Designing a small binder for a CheY-like response regulator

A methionine on a surface helix of the target offers a flexible, greasy side chain for a binder to surround. The target is a Thermodesulfobacteriota response regulator with CheY-like receiver and winged-helix DNA-binding domains, and the sequence here may cover just one domain. The binder is a helical protein of 91 residues. All structures and binding changes are computed predictions, not laboratory measurements.

Target: MKILIAEDTPVNQVLLADFLEPYGECHVARDGFEAVEIFEQSLSTTEQSFDLLCLDIMMPKMDGQAVLQTVRKLEEEQGIAEEERVKVLMITALDDSKNIMEALVKGKCAGYLTKPVSRATLQEQLALLGLG

Starting binder: SFNYSREEVMSTARAVLRAMEKLGGLSKSQRNFIKRFKEYEKQDLSDEEFEEMYEEFLEVFKEYLKQNDPQELMRLIKEEMEKEERERRAQ

Modelled complex:
């Protein structure tokens, strides 16, 4: 499995990469612009596409919602079938109901993981997405 | 202030509130909001009334997430949204 982690906090970057390492090859983006760039480059290669995008909603400048929208637009432009699109796991703080609602209304993400992240909660979400 | 149709927002909010009812742990004020929400669904609200209702919904949702099992709630919301979609298609 090929995994993109979009997280601006160094502690959380290390934590998520450690938790996800048993599942596959982890790539870390430090902000939303870098995440979009890495994802877009993956669409133009013959290498394996990303299977999972772990996406923190609360990032400065380009938040996780904007990243998700851009990723889905890129997939649509490339003609990627809906069932072959990257699975998105949104990582959210408990006080982020507006961003959670926007994600739910758009129906664009596959799952949600609330902070604090644990191995157990991550494993549960990956199993629900059919990736564990 | 909304990037989505009122109908889409109301449908999603309904699913969230149904998931909260199913999971339990509702305070009296949260149950009272749910009753008002059901009345709002029957009305033709002005834009200002809709915005006020939606802001109140967001506060209820936010407080409920803090007080209850947020991972289970999110799973139930997805389940409720899927039920509503199936029911809509069956009609």
């Amino acid at each position: 499995m090929k995994i993109l982690i979009a997280e601006d906090t160094p502690v959380n970057q290390v934590l998520l990469a450690d938790f996800l390492e048993p599942y596959g090859e982890c790539h870390v983006a430090r902000d939303g612009f870098e995440a979009v760039e890495i994802f877009e480059q993956s669409l133009s290669t013959t290498e394996q596409s990303f299977d999972l995008l772990c996406l923190d909603i609360m990032m400065p400048k380009m938040d996780g919602q904007a990243v998700l929208q851009t990723v889905r637009k890129l997939e649509e432009e490339q003609g990627i079938a809906e069932e072959e699109r990257v699975k998105v796991l949104m990582i959210t703080a408990l006080d982020d109901s507006k961003n959670i609602m926007e994600a739910l209304v758009k129906g664009k993400c596959a799952g949600y993981l609330t902070k604090p992240v644990s191995r157990a909660t991550l494993q549960e979400q990956l199993a629900l997405l059919g990736l564990g | 202030s909304f990037n989505y149709s009122r109908e889409e927002v109301m449908s999603t909010a309904r699913a969230v509130l149904r998931a909260m009812e199913k999971l339990g742990g509702l305070s009296k004020s949260q149950r009272n909001f749910i009753k008002r929400f059901k009345e709002y669904e029957k009305q033709d609200l002005s834009d200002e009334e809709f915005e006020e209702m939606y802001e109140e919904f967001l506060e209820v949702f936010k407080e409920y997430l803090k007080q209850n099992d947020p991972q289970e709630l999110m799973r139930l919301i997805k389940e409720e949204m899927e039920k509503e979609e199936r029911e809509r298609r069956a009609q």

Residues numbered 94 and above are the target's, and lower numbers are the binder's unless stated otherwise. The methionine, M101, shares its helix with S97, I100, L104 and V105, which the binder meets mainly through its first and third helices. Its fourth helix reaches the strand containing Y112 and T114. Each variant is made from, and compared with, the best design so far, called the working design.

Binding with V9P+A13V+F57Y is predicted to worsen sharply. V9 and A13 graze M101 from the first helix, while F57 packs against it from the third. The variant has no reliable placement on the target. Proline may disrupt the helix, and the added bulk and hydroxyl may crowd M101, but these effects cannot be separated.

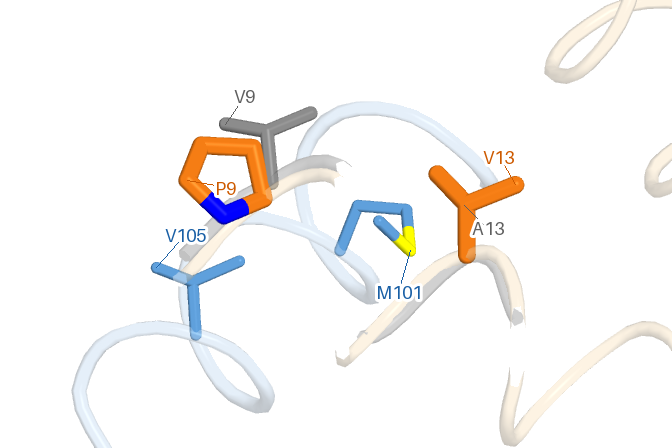
V9P and A13V near M101 and V105, overlaid on the earlier pose, with old side chains gray, new ones orange and target residues blue. These views use one predicted model apiece and draw its polar contacts as dashes; the discussion ignores those that don't recur across predictions.

For V16E+L58K, predicted affinity declines steeply, again without a trustworthy pose. V16 lies at the edge of M101 and L104. L58 packs against S97, K98 and M101, and its backbone hydrogen-bonds to S97. Both substitutions bring charge to a largely nonpolar patch, where shedding water is probably costly.

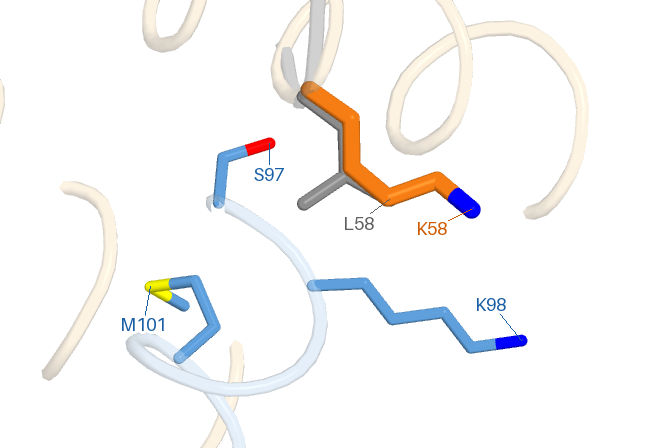
L58K overlaid on the earlier pose, beside S97, K98 and M101.

Scoring V9T+F57N suggests much poorer predicted binding. Threonine keeps valine's shape near M101 and V105 but adds polarity, while asparagine removes the ring resting on M101. The model cannot settle on a complex, plausibly because the methionine loses its nonpolar cover.

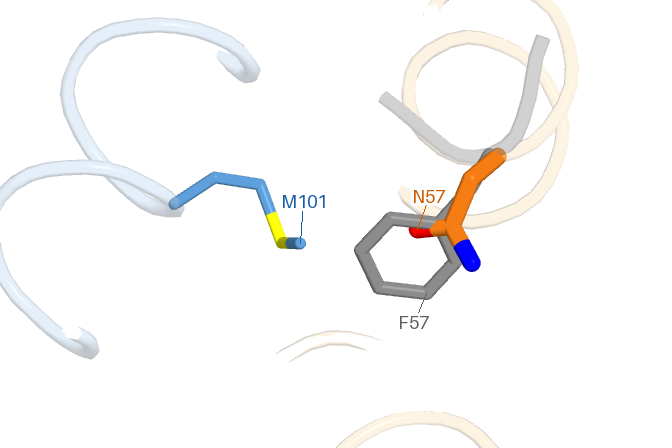
F57N beside the target's M101.

Binding with V16Y+L58M is expected to be far weaker, and the pose is uncertain. Neither residue is charged, so charge alone cannot explain the losses at these two positions. Tyrosine may be too large beside M101 and L104, or methionine may fit against S97 and K98 less well than leucine.

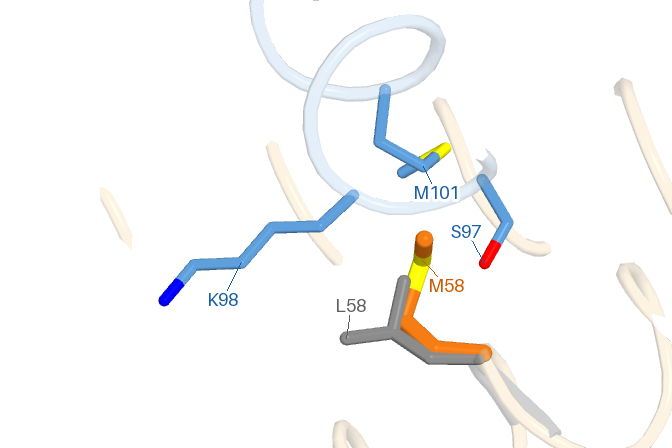
L58M overlaid on the earlier pose, with S97, K98 and M101.

With F2L+K66R, predicted affinity improves on the starting design. Position 2, in the opening loop, makes no consistent target contact before or after, and arginine only brushes D95, as lysine does. The contacts do not explain the gain. Both substitutions enter the working design.

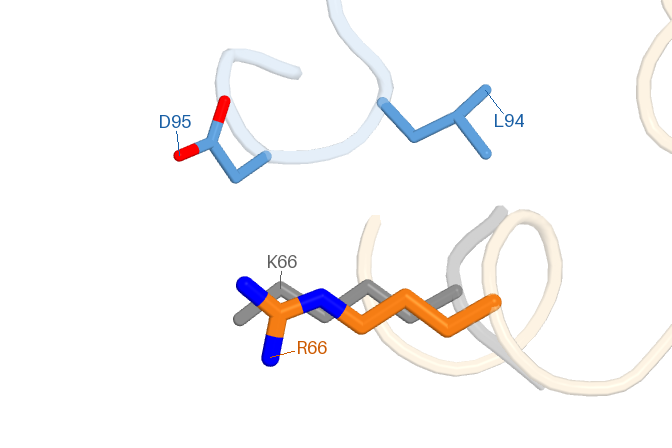
K66R near the target's L94 and D95.

Scoring E8A+F61W points to much poorer modelled binding. Position 8 skims V105 either way, and tryptophan touches the same residues as F61 in the third helix: S97, I100, M101 and L104. Elsewhere, Q71 loses T121, and K78 trades packing on A110 for a hydrogen bond to its backbone. The larger ring may shift the binder, though E8A could also contribute.

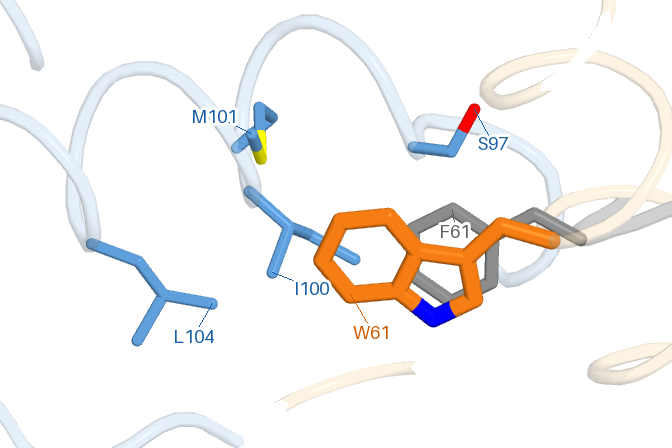
F61W among S97, I100, M101 and L104.

Binding with Y4L+F33K+M81Q is predicted to improve. In the opening loop, leucine keeps tyrosine's contacts with V105 and K106 and also packs against E102. In the fourth helix, glutamine exchanges methionine's packing on L104 for a hydrogen bond to its backbone, a reasonable use of an amide at the rim. Position 33 stays off the interface. All three are carried forward, with no way to credit just one.

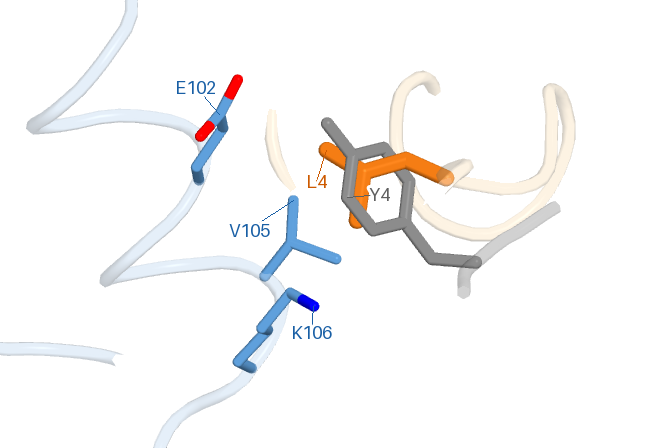
Y4L beside E102, V105 and K106.

For F61Y+R66A, computed affinity falls far below that of the working design, and no dependable pose emerges. R66 has only a glancing contact with D95 to lose, whereas F61 sits against I100, M101 and L104. The likelier explanation is that this snug site accommodates an extra hydroxyl poorly.

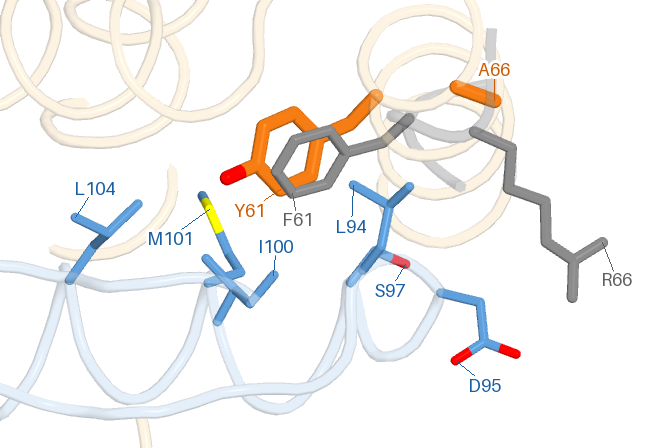
F61Y and R66A with L94, D95, S97, I100, M101 and L104.

Scoring L58V+L65Q+Q81F suggests a large loss of predicted binding, leaving the complex unresolved. Valine shortens the side chain covering S97, K98 and M101, glutamine puts polarity where L65 grazes L94 and I100, and phenylalanine cannot make Q81's side-chain hydrogen bond to L104. Any of these could matter.

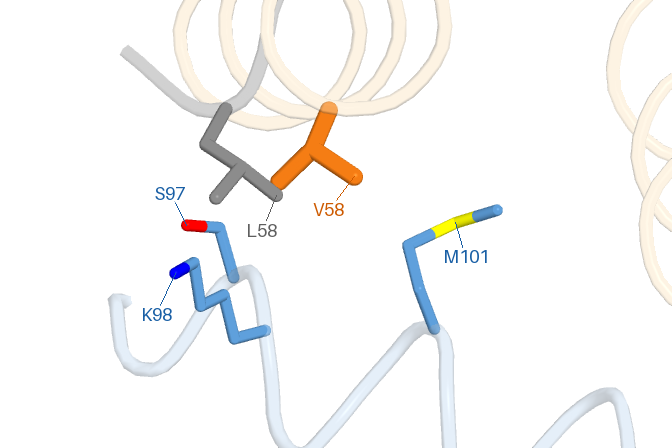
L58V beside S97, K98 and M101.

Binding with R66L+E72R improves in the model. Where arginine merely brushes D95, leucine packs against L94, extending the third helix's nonpolar contact onto a target loop. That is a plausible source of the gain, although position 72, which has no regular target contact, could act indirectly. The working design takes both substitutions.

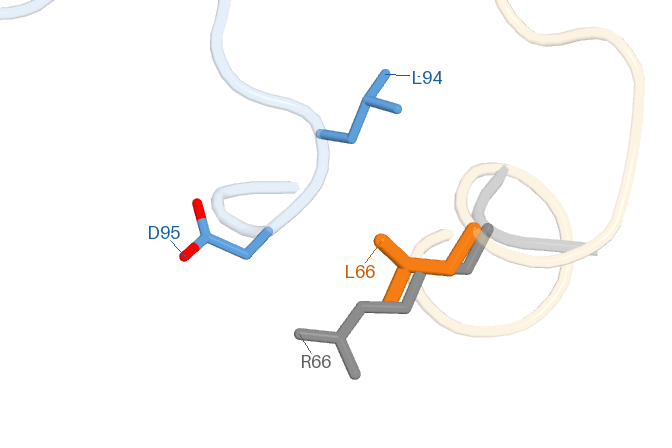
R66L next to L94 and D95.

With A13F+R75Y, predicted affinity stays about level. Phenylalanine turns a marginal contact with M101 into packing, while tyrosine keeps L128 but gives up R75's salt bridge with E124. Other contacts shuffle: V9 gains V105 and R89 pairs with the target's E82, but T12 loses M101 and L58 its hydrogen bond to S97. Gains and losses may cancel, and the variant is not kept.

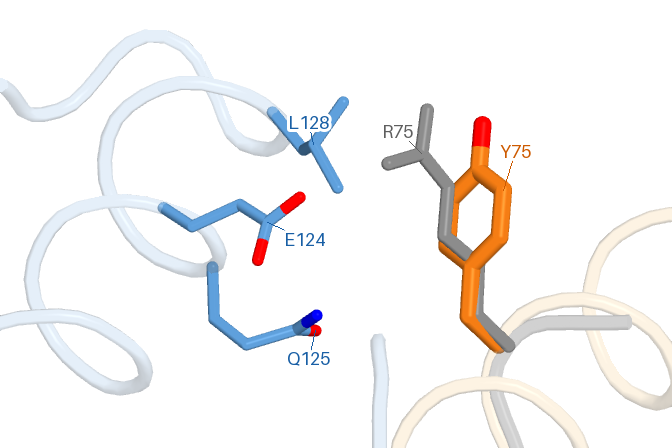
R75Y near E124, Q125 and L128.

Scoring K62Q+L65M suggests essentially unchanged binding in the model. Glutamine packs against D95 as lysine does, so a positive charge there seems dispensable. Methionine retains L65's contact with L94 and adds S97 and I100, yet touching more residues brings no evident benefit. The working design stays as it is.

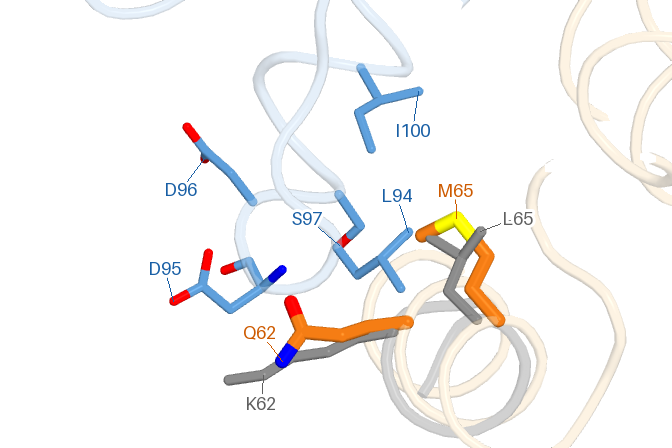
K62Q and L65M with L94, D95, D96, S97 and I100.

Binding with F57L+K78E is predicted to worsen. Leucine still packs against M101, but glutamate loses K78's hydrogen bond to the C109 backbone and its packing on A110, resting on Y112 instead. Lysine can donate a hydrogen bond to a backbone carbonyl, which glutamate ordinarily cannot. That may explain the decline, although L58 also loses its packing on S97 and the smaller residue at 57 may share responsibility.

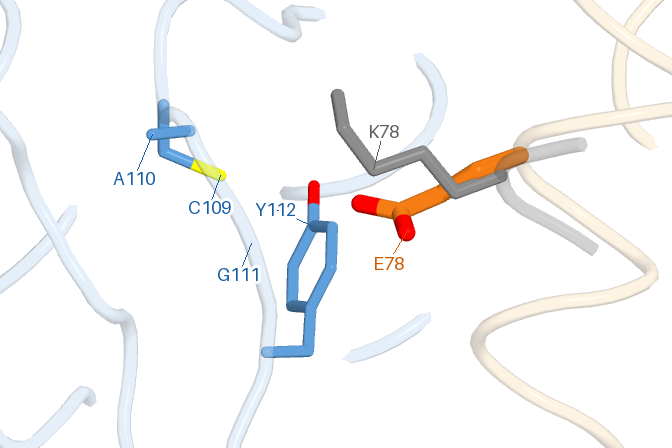
K78E beside C109, A110, G111 and Y112.

For F61M+L65G, expected affinity declines from the working design. Methionine keeps S97, I100 and M101 but no longer reaches L104. Glycine hardly meets L94, and neighbouring L66 loses that contact too. Thinner nonpolar packing probably contributes, as may glycine's tendency to loosen a helix.

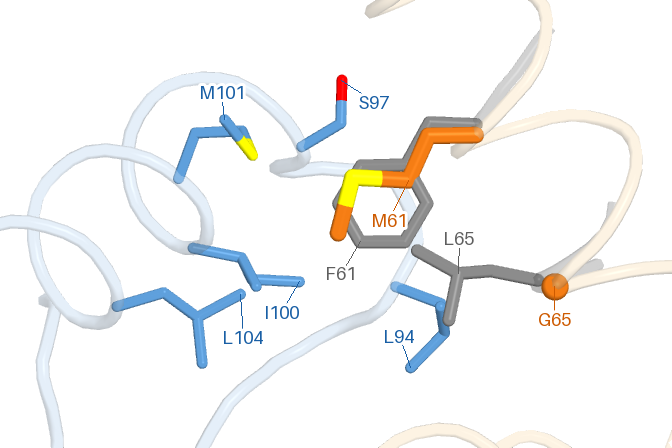
F61M and L65G with L94, S97, I100, M101 and L104.

Scoring T12R+Q71N indicates far poorer predicted binding, with no convincing docked arrangement. T12 fits against M101, L104 and V105, an awkward place for a long, charged arginine. Q71 hydrogen-bonds to the backbones of Y112 and T114 and to the T114 side chain, while packing on L113 and T121. Asparagine, one carbon shorter, may not span that network.

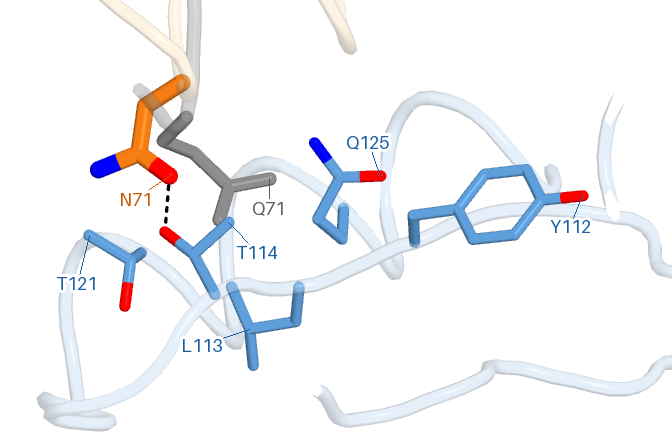
Q71N near Y112, L113, T114, T121 and Q125.

Binding with L4Y+M74T is computed to worsen greatly. The restored tyrosine touches E102 and V105 but misses K106. M74 bridges I100, L104 and Y112, whereas threonine reaches only Y112, despite hydrogen-bonding to it. F61 also loses L104, and L65 moves from L94 to S97. Because earlier working designs tolerate Y4, the shortened side chain at 74 is the stronger suspect.

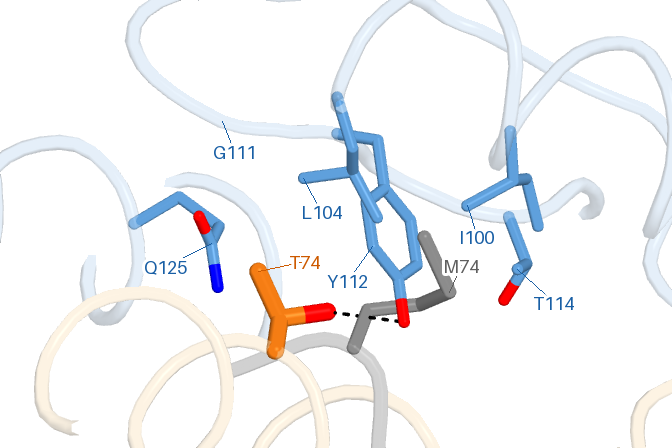
M74T with I100, L104, G111, Y112, T114 and Q125.

The best design overall is therefore the one reached with R66L+E72R, which differs from the start by F2L+Y4L+F33K+K66L+E72R+M81Q. It has a confidently modelled interface and is predicted to bind far better than the starting binder.

Final binder: SLNLSREEVMSTARAVLRAMEKLGGLSKSQRNKIKRFKEYEKQDLSDEEFEEMYEEFLEVFKEYLLQNDPQRLMRLIKEEQEKEERERRAQ

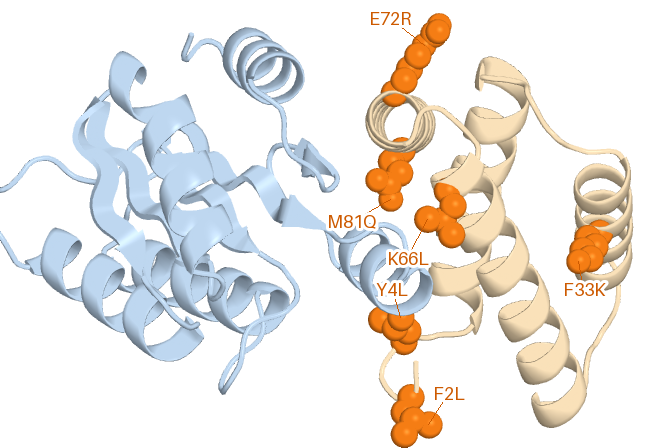
The final complex, with the target pale blue, the binder pale orange and side chains that differ from the start as orange spheres.

The predictions favor a closely fitted, mostly nonpolar cover for the target's I100, M101, L104 and V105. The binder supplies it with compact T12, aromatic Y54, F57 and F61, leucine at 58, and a long methionine at 74 that bridges to Y112. Around this core, they favor leucine at 4 against V105 and K106, and nonpolar side chains at 65 and 66 against L94, with leucine or methionine serving at 65.

Toward the strand and rim, the favored side chains are polar and long enough to reach the target backbone: Q71 to Y112 and T114, K78 to C109, and Q81 to L104. Position 62 and the salt bridge from R75 to E124 appear more negotiable. Because substitutions are tested in groups, each preference is an inference. Taken together, the predictions argue against adding charge or polarity around M101, resizing the side chains at 58 and 61, shortening those at 71 and 74, reversing the charge at 78, and putting proline or glycine into the contacting helices.